The target is the mRNA interferase MazF from Actinomycetes.

Target sequence: MSRWLKPWEVWWLDFDPTAGHEQRGHRPALVVSSPFHLALTGGALVSVLPLTSRERPGWLHRVRIDIPGHRAGWAITEQIRTVSAARLTGRTPIHRLTPEQVAEVRSVLRQMIDL

Starting antibody Fv (VH and VL, each numbered sequentially): VH: QVQLVQSGAEVKKPGSSVKVSCKASGGTLSNHFISWVRQAPGQGLEWMGWIVARYGIANYAQKFQGRVIITADESSNTAYMELNSLKSEDTAVYYCAKNGFTVTDYGLSYDGEGFAIWGQGTMVTVSS VL: DIVLTQTPLSLPVSLGDQASISCRSSQSPLDFFGDDDLHWYLQKPGQSPKLLIYKVSNRFSGVPDRFSGSGSGTDFTLKISRVEAEDLGVYFCSQLGLAFRTTFGAGTKLELK

Nothing here has been tested at the bench: all structures and effects on binding are a model's predictions.

The first mutant changes VH Val103 to Ile and VH Ser109 to Asn, both in CDR-H3. The starting Fv cannot be placed reliably on MazF, so neither original residue has known contacts. The mutant ranks better and becomes the template, the design on which further mutations are made. Ile103 rests against Pro35 and Ala39 in a target helix. Asn109 hydrogen-bonds to MazF Ser2 and the Arg3 backbone, and lies against Trp4. A larger aliphatic group and an amide plausibly suit these nonpolar and polar sites, though their contributions cannot be separated.

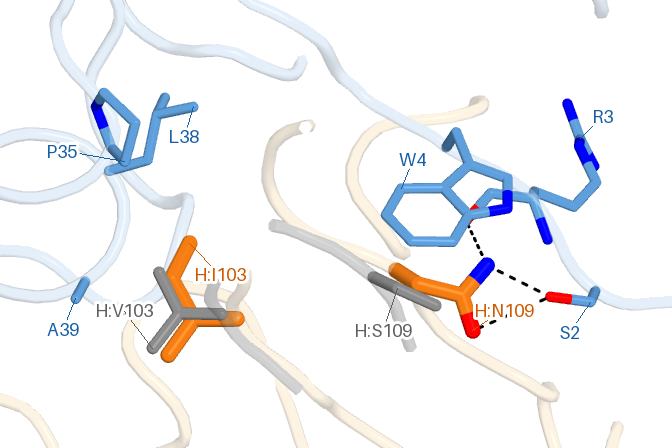
VH Val103 to Ile and Ser109 to Asn near MazF Ser2, Arg3, Trp4, Pro35 and Ala39, with old side chains gray, new ones orange and target residues blue. Here and below, any dashes link polar atoms that lie close in one sampled model; the text goes by what most predictions agree on, which may be fewer bonds.

The second mutant combines VH Asp105 to Asn with VH Tyr110 to Leu. Asp105 only grazes MazF Pro35, while Tyr110 makes a main-chain hydrogen bond with the target's Arg3. The pair is predicted to be tolerated, with no real gain, and the template stays. Both contacts persist, as expected for a peripheral touch and a bond that needs no side chain. Elsewhere, VH Leu108 gains contact with MazF Gly42, and VH Asp111 with Ser2 and Arg3, while VL Phe33 leaves the target's Trp11.

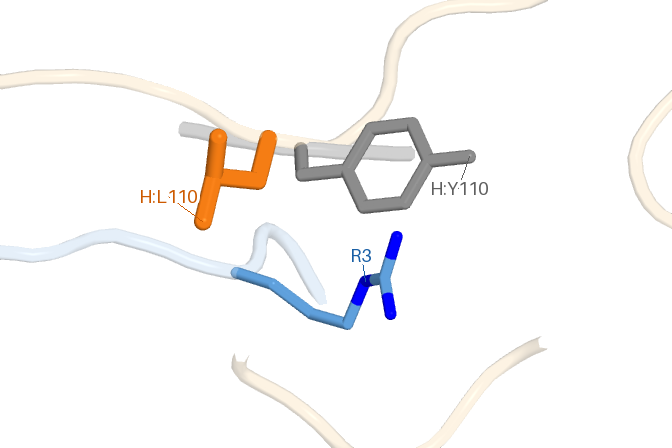
VH Tyr110 to Leu beside MazF Arg3.

Next come VH Leu108 to Tyr and VL Phe100 to Gly. Leu108 bonds backbone to backbone with MazF Leu5 and leans on Leu38, and Phe100, in CDR-L3, covers the target's Gly42. This mutant ranks far worse, and the model no longer settles on a binding mode. Tyrosine may crowd the leucine's site, glycine may give up useful nonpolar surface, or both.

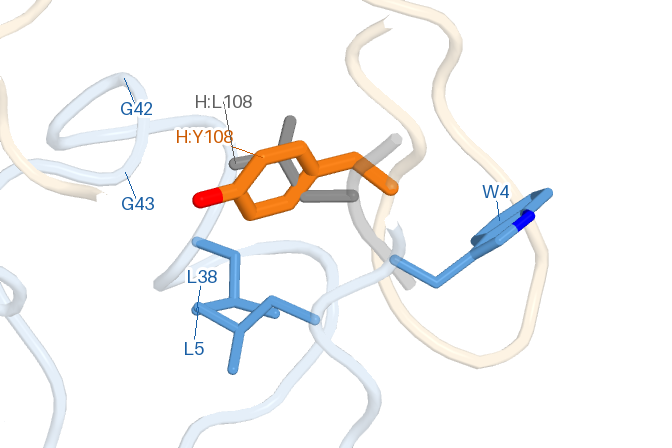
VH Leu108 to Tyr, overlaid on the template's pose, with MazF Trp4, Leu5, Leu38, Gly42 and Gly43.

The fourth mutant takes VH Gly107 to Leu. The glycine lightly brushes MazF Trp4, Leu5, Lys6, Pro7 and Leu38. The change is predicted to be severely damaging and leaves no dependable pose. The loop probably runs too close to the target here to fit a large side chain, or needs a backbone shape that glycine allows.

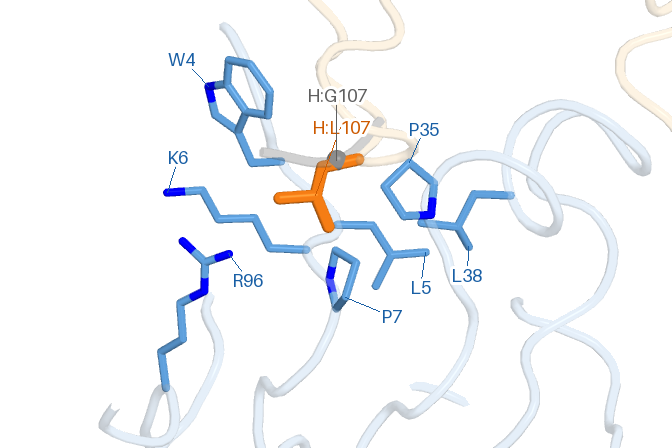
VH Gly107 to Leu, overlaid on the template's pose, among MazF Trp4, Leu5, Lys6, Pro7 and Leu38.

The following mutation is VH Tyr106 to Glu. The tyrosine sits loosely near the target's Trp4 to Pro7 stretch and Arg96. Glutamate ranks better and is carried forward. It lies against MazF Trp4 and forms a salt bridge with Arg96, so the gain probably comes from replacing a poorly engaged ring with a charge that complements this basic patch.

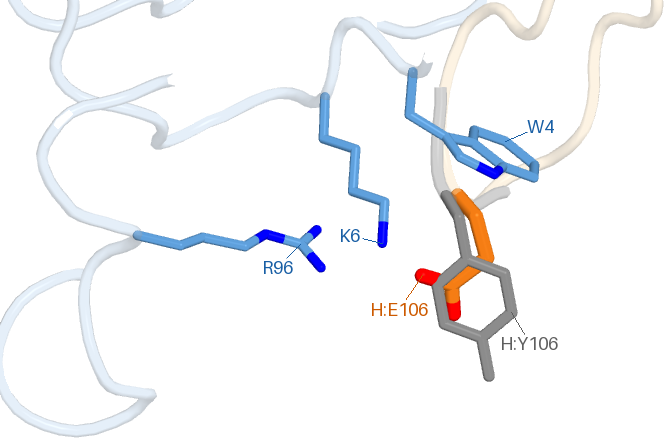
VH Tyr106 to Glu with MazF Trp4, Lys6 and Arg96.

The sixth mutant changes VH Tyr110 to Phe, at the residue that pairs its backbone with MazF Arg3. Removing the hydroxyl is predicted to be strongly advantageous, and this mutant becomes the template. Phe110 keeps the backbone bond and now also nestles against Arg3. Neighbouring VH Asp111 gains contact with the target's Ser2, with hydrogen bonds to that residue and to the Arg3 backbone. The plain ring may let this part of the loop sit closer than tyrosine does. Leucine also lacks the hydroxyl but brought no gain in its double mutant, so ring shape may matter too.

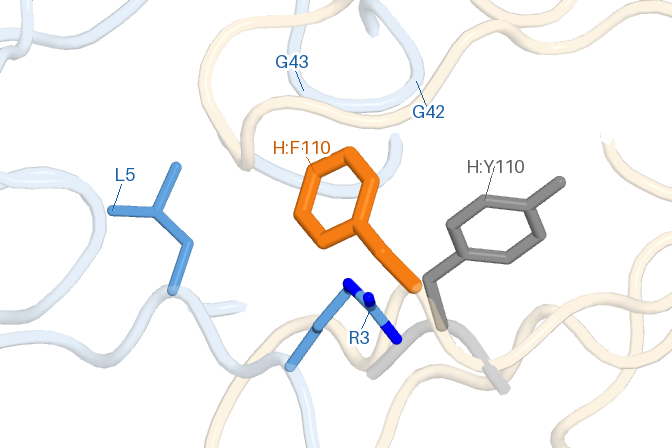
VH Tyr110 to Phe with MazF Arg3, Leu5, Gly42 and Gly43.

In CDR-L1, the seventh mutant takes VL Phe32 to Ile. The phenylalanine lies across MazF Trp11, Ala85 and Leu88. The ranking is essentially unchanged, and the template keeps Phe32. Isoleucine makes only light contact with those residues and with the target's Ala86 and Arg91, which suggests that close packing on this patch is not essential.

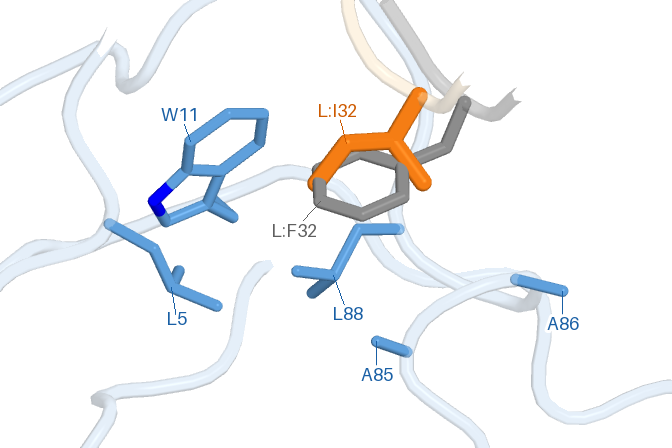
VL Phe32 to Ile near MazF Trp11, Ala85, Ala86 and Leu88.

VH Gly107 to Leu is then tried on the updated template, where the glycine still skims MazF Trp4 to Pro7 and Leu38. It ranks far worse, again without a trustworthy placement. The improvements at VH 106 and 110 apparently do nothing to accommodate a leucine here.

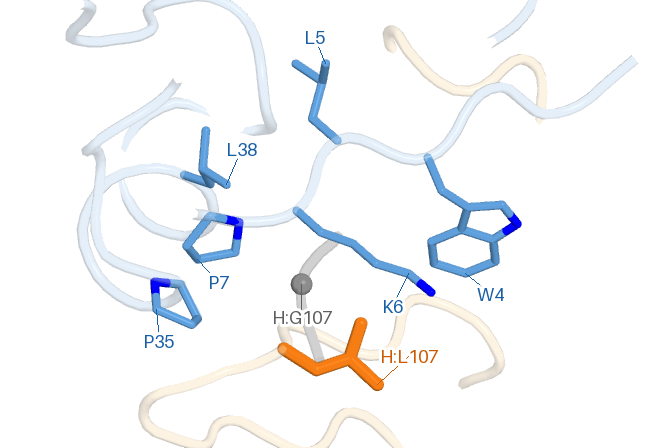
VH Gly107 to Leu with MazF Trp4, Leu5, Lys6, Pro7, Pro35 and Leu38.

The ninth mutant pairs VH Ile57 to Tyr with VH Phe110 to Trp. Ile57, in CDR-H2, contacts Phe36, Ala39 and Leu40 on the target helix, and Phe110 holds MazF Arg3 through both backbone and ring. Together the mutations are predicted to be very damaging. Tyr57 retains only Leu40, whereas Trp110 keeps its hold on Arg3 and also reaches the target's Leu5 and Gly43. Lost helix coverage is a plausible cause, but the bulkier tryptophan may also fit poorly despite its added contacts.

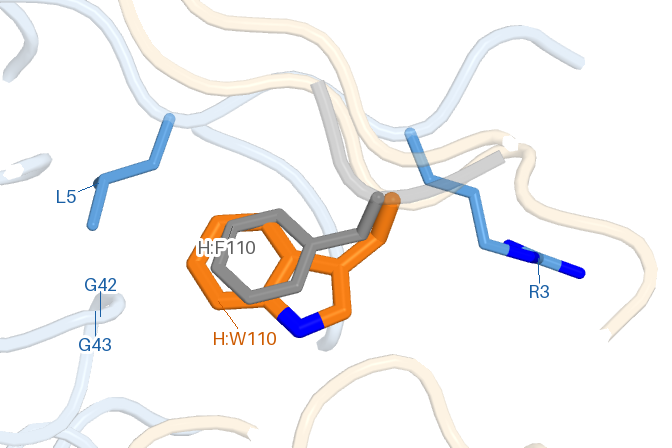
VH Phe110 to Trp with MazF Arg3, Leu5, Gly42 and Gly43.

VH Tyr55 to Trp and VL Phe100 to Asn make up the tenth mutant. Tyr55, in CDR-H2, rests on MazF Pro35, Phe36 and Ala39, and Phe100 on Gly42. The result ranks far below the template. Trp55 meets the same helix residues, but Asn100 hardly reaches Gly42. Both mutants that remove the Phe100 ring fare badly, which hints that it matters, although each carries a second mutation.

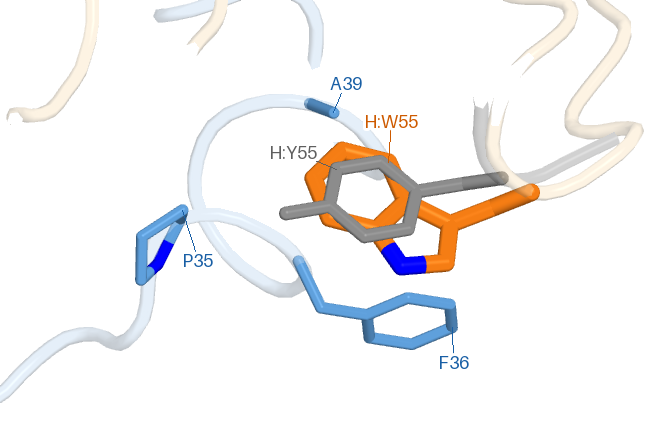
VH Tyr55 to Trp against MazF Pro35, Phe36 and Ala39.

The next mutant changes VH Leu108 to Gly, at the residue that bonds to the MazF Leu5 backbone and contacts Leu38. This is predicted to be highly damaging, and the Fv's position becomes uncertain. Glycine could in principle make the same backbone bond, so the leucine side chain is probably needed to fill the space by Leu38 and steady the loop. The earlier result with tyrosine, though not isolated, is consistent with a site that needs a particular size and shape.

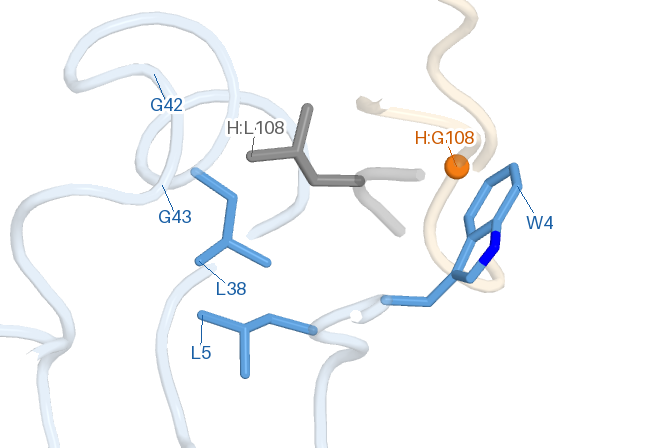
VH Leu108 to Gly with MazF Trp4, Leu5, Leu38, Gly42 and Gly43.

The twelfth mutant takes VH Asn109 to Thr. The asparagine hydrogen-bonds to MazF Ser2 and the Arg3 backbone while touching Trp4. Threonine ranks much worse. It keeps the Trp4 contact but loses both hydrogen bonds, probably because its hydroxyl, like that of the original serine, lacks the reach and geometry of the amide.

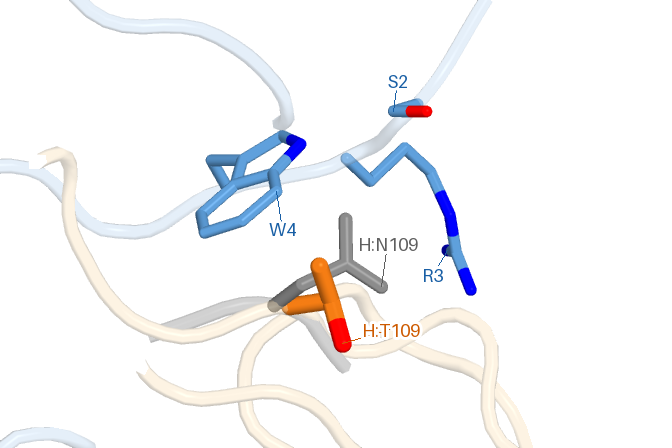
VH Asn109 to Thr with MazF Ser2, Arg3 and Trp4.

Another mutant returns VH Glu106 to Tyr and changes VH Asn109 to Asp. Glu106 engages MazF Trp4 and Arg96, and Asn109 engages Ser2, Arg3 and Trp4. The combination ranks far worse and yields no reliable complex. Tyrosine forfeits the salt bridge, and aspartate cannot donate a side-chain hydrogen bond as asparagine does. An earlier template held its pose with Tyr106, so Asp109 may well share the blame.

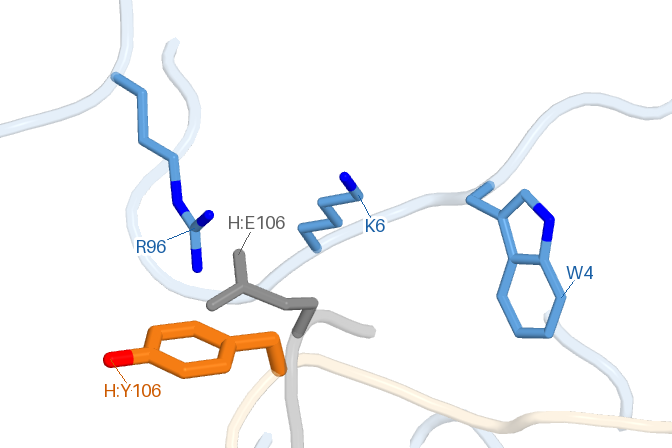
VH Glu106 to Tyr with MazF Trp4, Lys6 and Arg96.

The fourteenth mutant combines VH Phe110 to Asp with VL Phe33 to Gln. Both rings lie against MazF Arg3, and Phe33 also meets Trp4. The predicted damage is large, with no convincing placement left. An acid near an arginine might look attractive, but the target's N-terminal segment seems to prefer aromatic cover. Which ring matters more remains open.

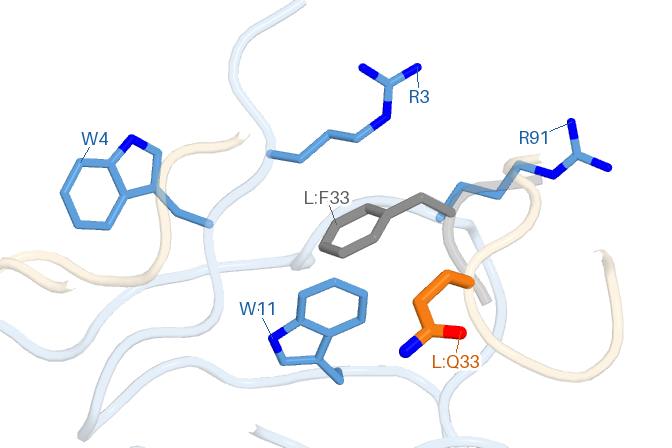
VL Phe33 to Gln, overlaid on the template's pose, with MazF Arg3, Trp4, Trp11 and Arg91.

Then VH Ile103 is changed to Phe, where the isoleucine sits against MazF Pro35 and Ala39. This mutant ranks far worse. Phe103 finds no lasting contact with the target, and VH Glu106 loses its contact with MazF Trp4, although VL Phe33 picks up Trp11. The ring is probably too large for this spot on the helix and disturbs the rest of CDR-H3.

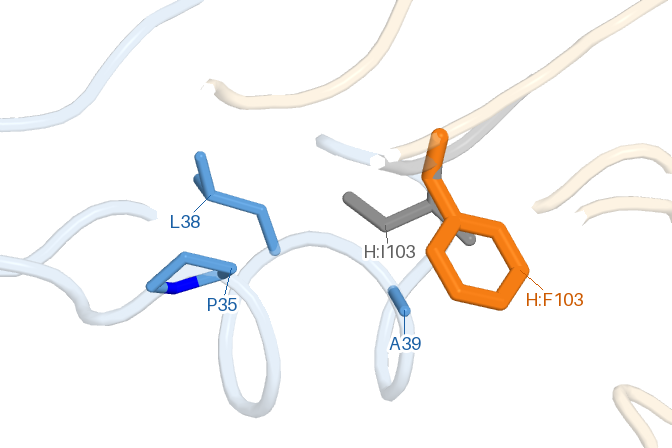
VH Ile103 to Phe near MazF Pro35, Leu38 and Ala39.

The best design overall is the sixth mutant, which carries Val103 to Ile, Tyr106 to Glu, Ser109 to Asn and Tyr110 to Phe, all in VH. It ranks far better than the starting Fv, and its interface is predicted with confidence.

Final sequence: VH: QVQLVQSGAEVKKPGSSVKVSCKASGGTLSNHFISWVRQAPGQGLEWMGWIVARYGIANYAQKFQGRVIITADESSNTAYMELNSLKSEDTAVYYCAKNGFTITDEGLNFDGEGFAIWGQGTMVTVSS VL: DIVLTQTPLSLPVSLGDQASISCRSSQSPLDFFGDDDLHWYLQKPGQSPKLLIYKVSNRFSGVPDRFSGSGSGTDFTLKISRVEAEDLGVYFCSQLGLAFRTTFGAGTKLELK

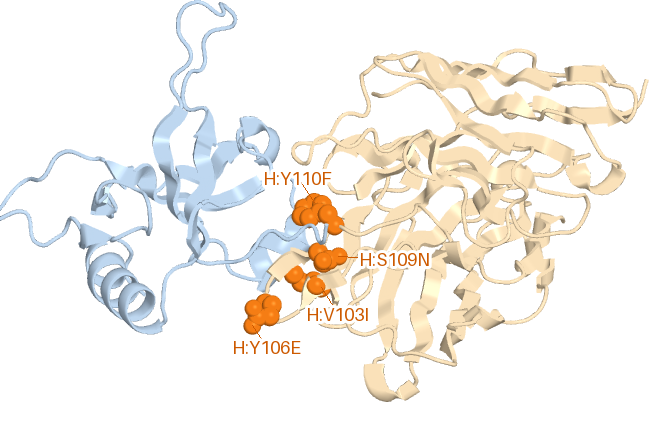
The final complex, with MazF pale blue, the Fv pale orange and the side chains that differ from the start as orange spheres.

The predictions favor a binder that runs CDR-H3 along the N-terminal segment of MazF, with backbone hydrogen bonds from VH Leu108 to Leu5 and from VH Phe110 to Arg3. Around these, they favor an acid at VH 106 for the target's Arg96, glycine at 107, leucine at 108, asparagine at 109 and phenylalanine at 110, with VH Asp111 adding hydrogen bonds. MazF Arg3 is also flanked by VL Phe33 and forms a salt bridge with VL Asp35, while the like charge of VL Lys55 nearby remains untested.

On the target helix from Pro35 to Leu40, the predictions favor nonpolar cover from VH Tyr55, Ile57 and Ile103, with VL Phe100 over the adjoining Gly42. VL 32 tolerates isoleucine, and VH 105 appears permissive. They disfavor bulk at VH 103 or 107, removing the side chain at VH 108 and replacing the amide at VH 109. On the weaker evidence of double mutants, it also seems best to avoid larger rings at VH 55, 57 and 110, and small or polar replacements for VH Phe110, VL Phe33 and VL Phe100.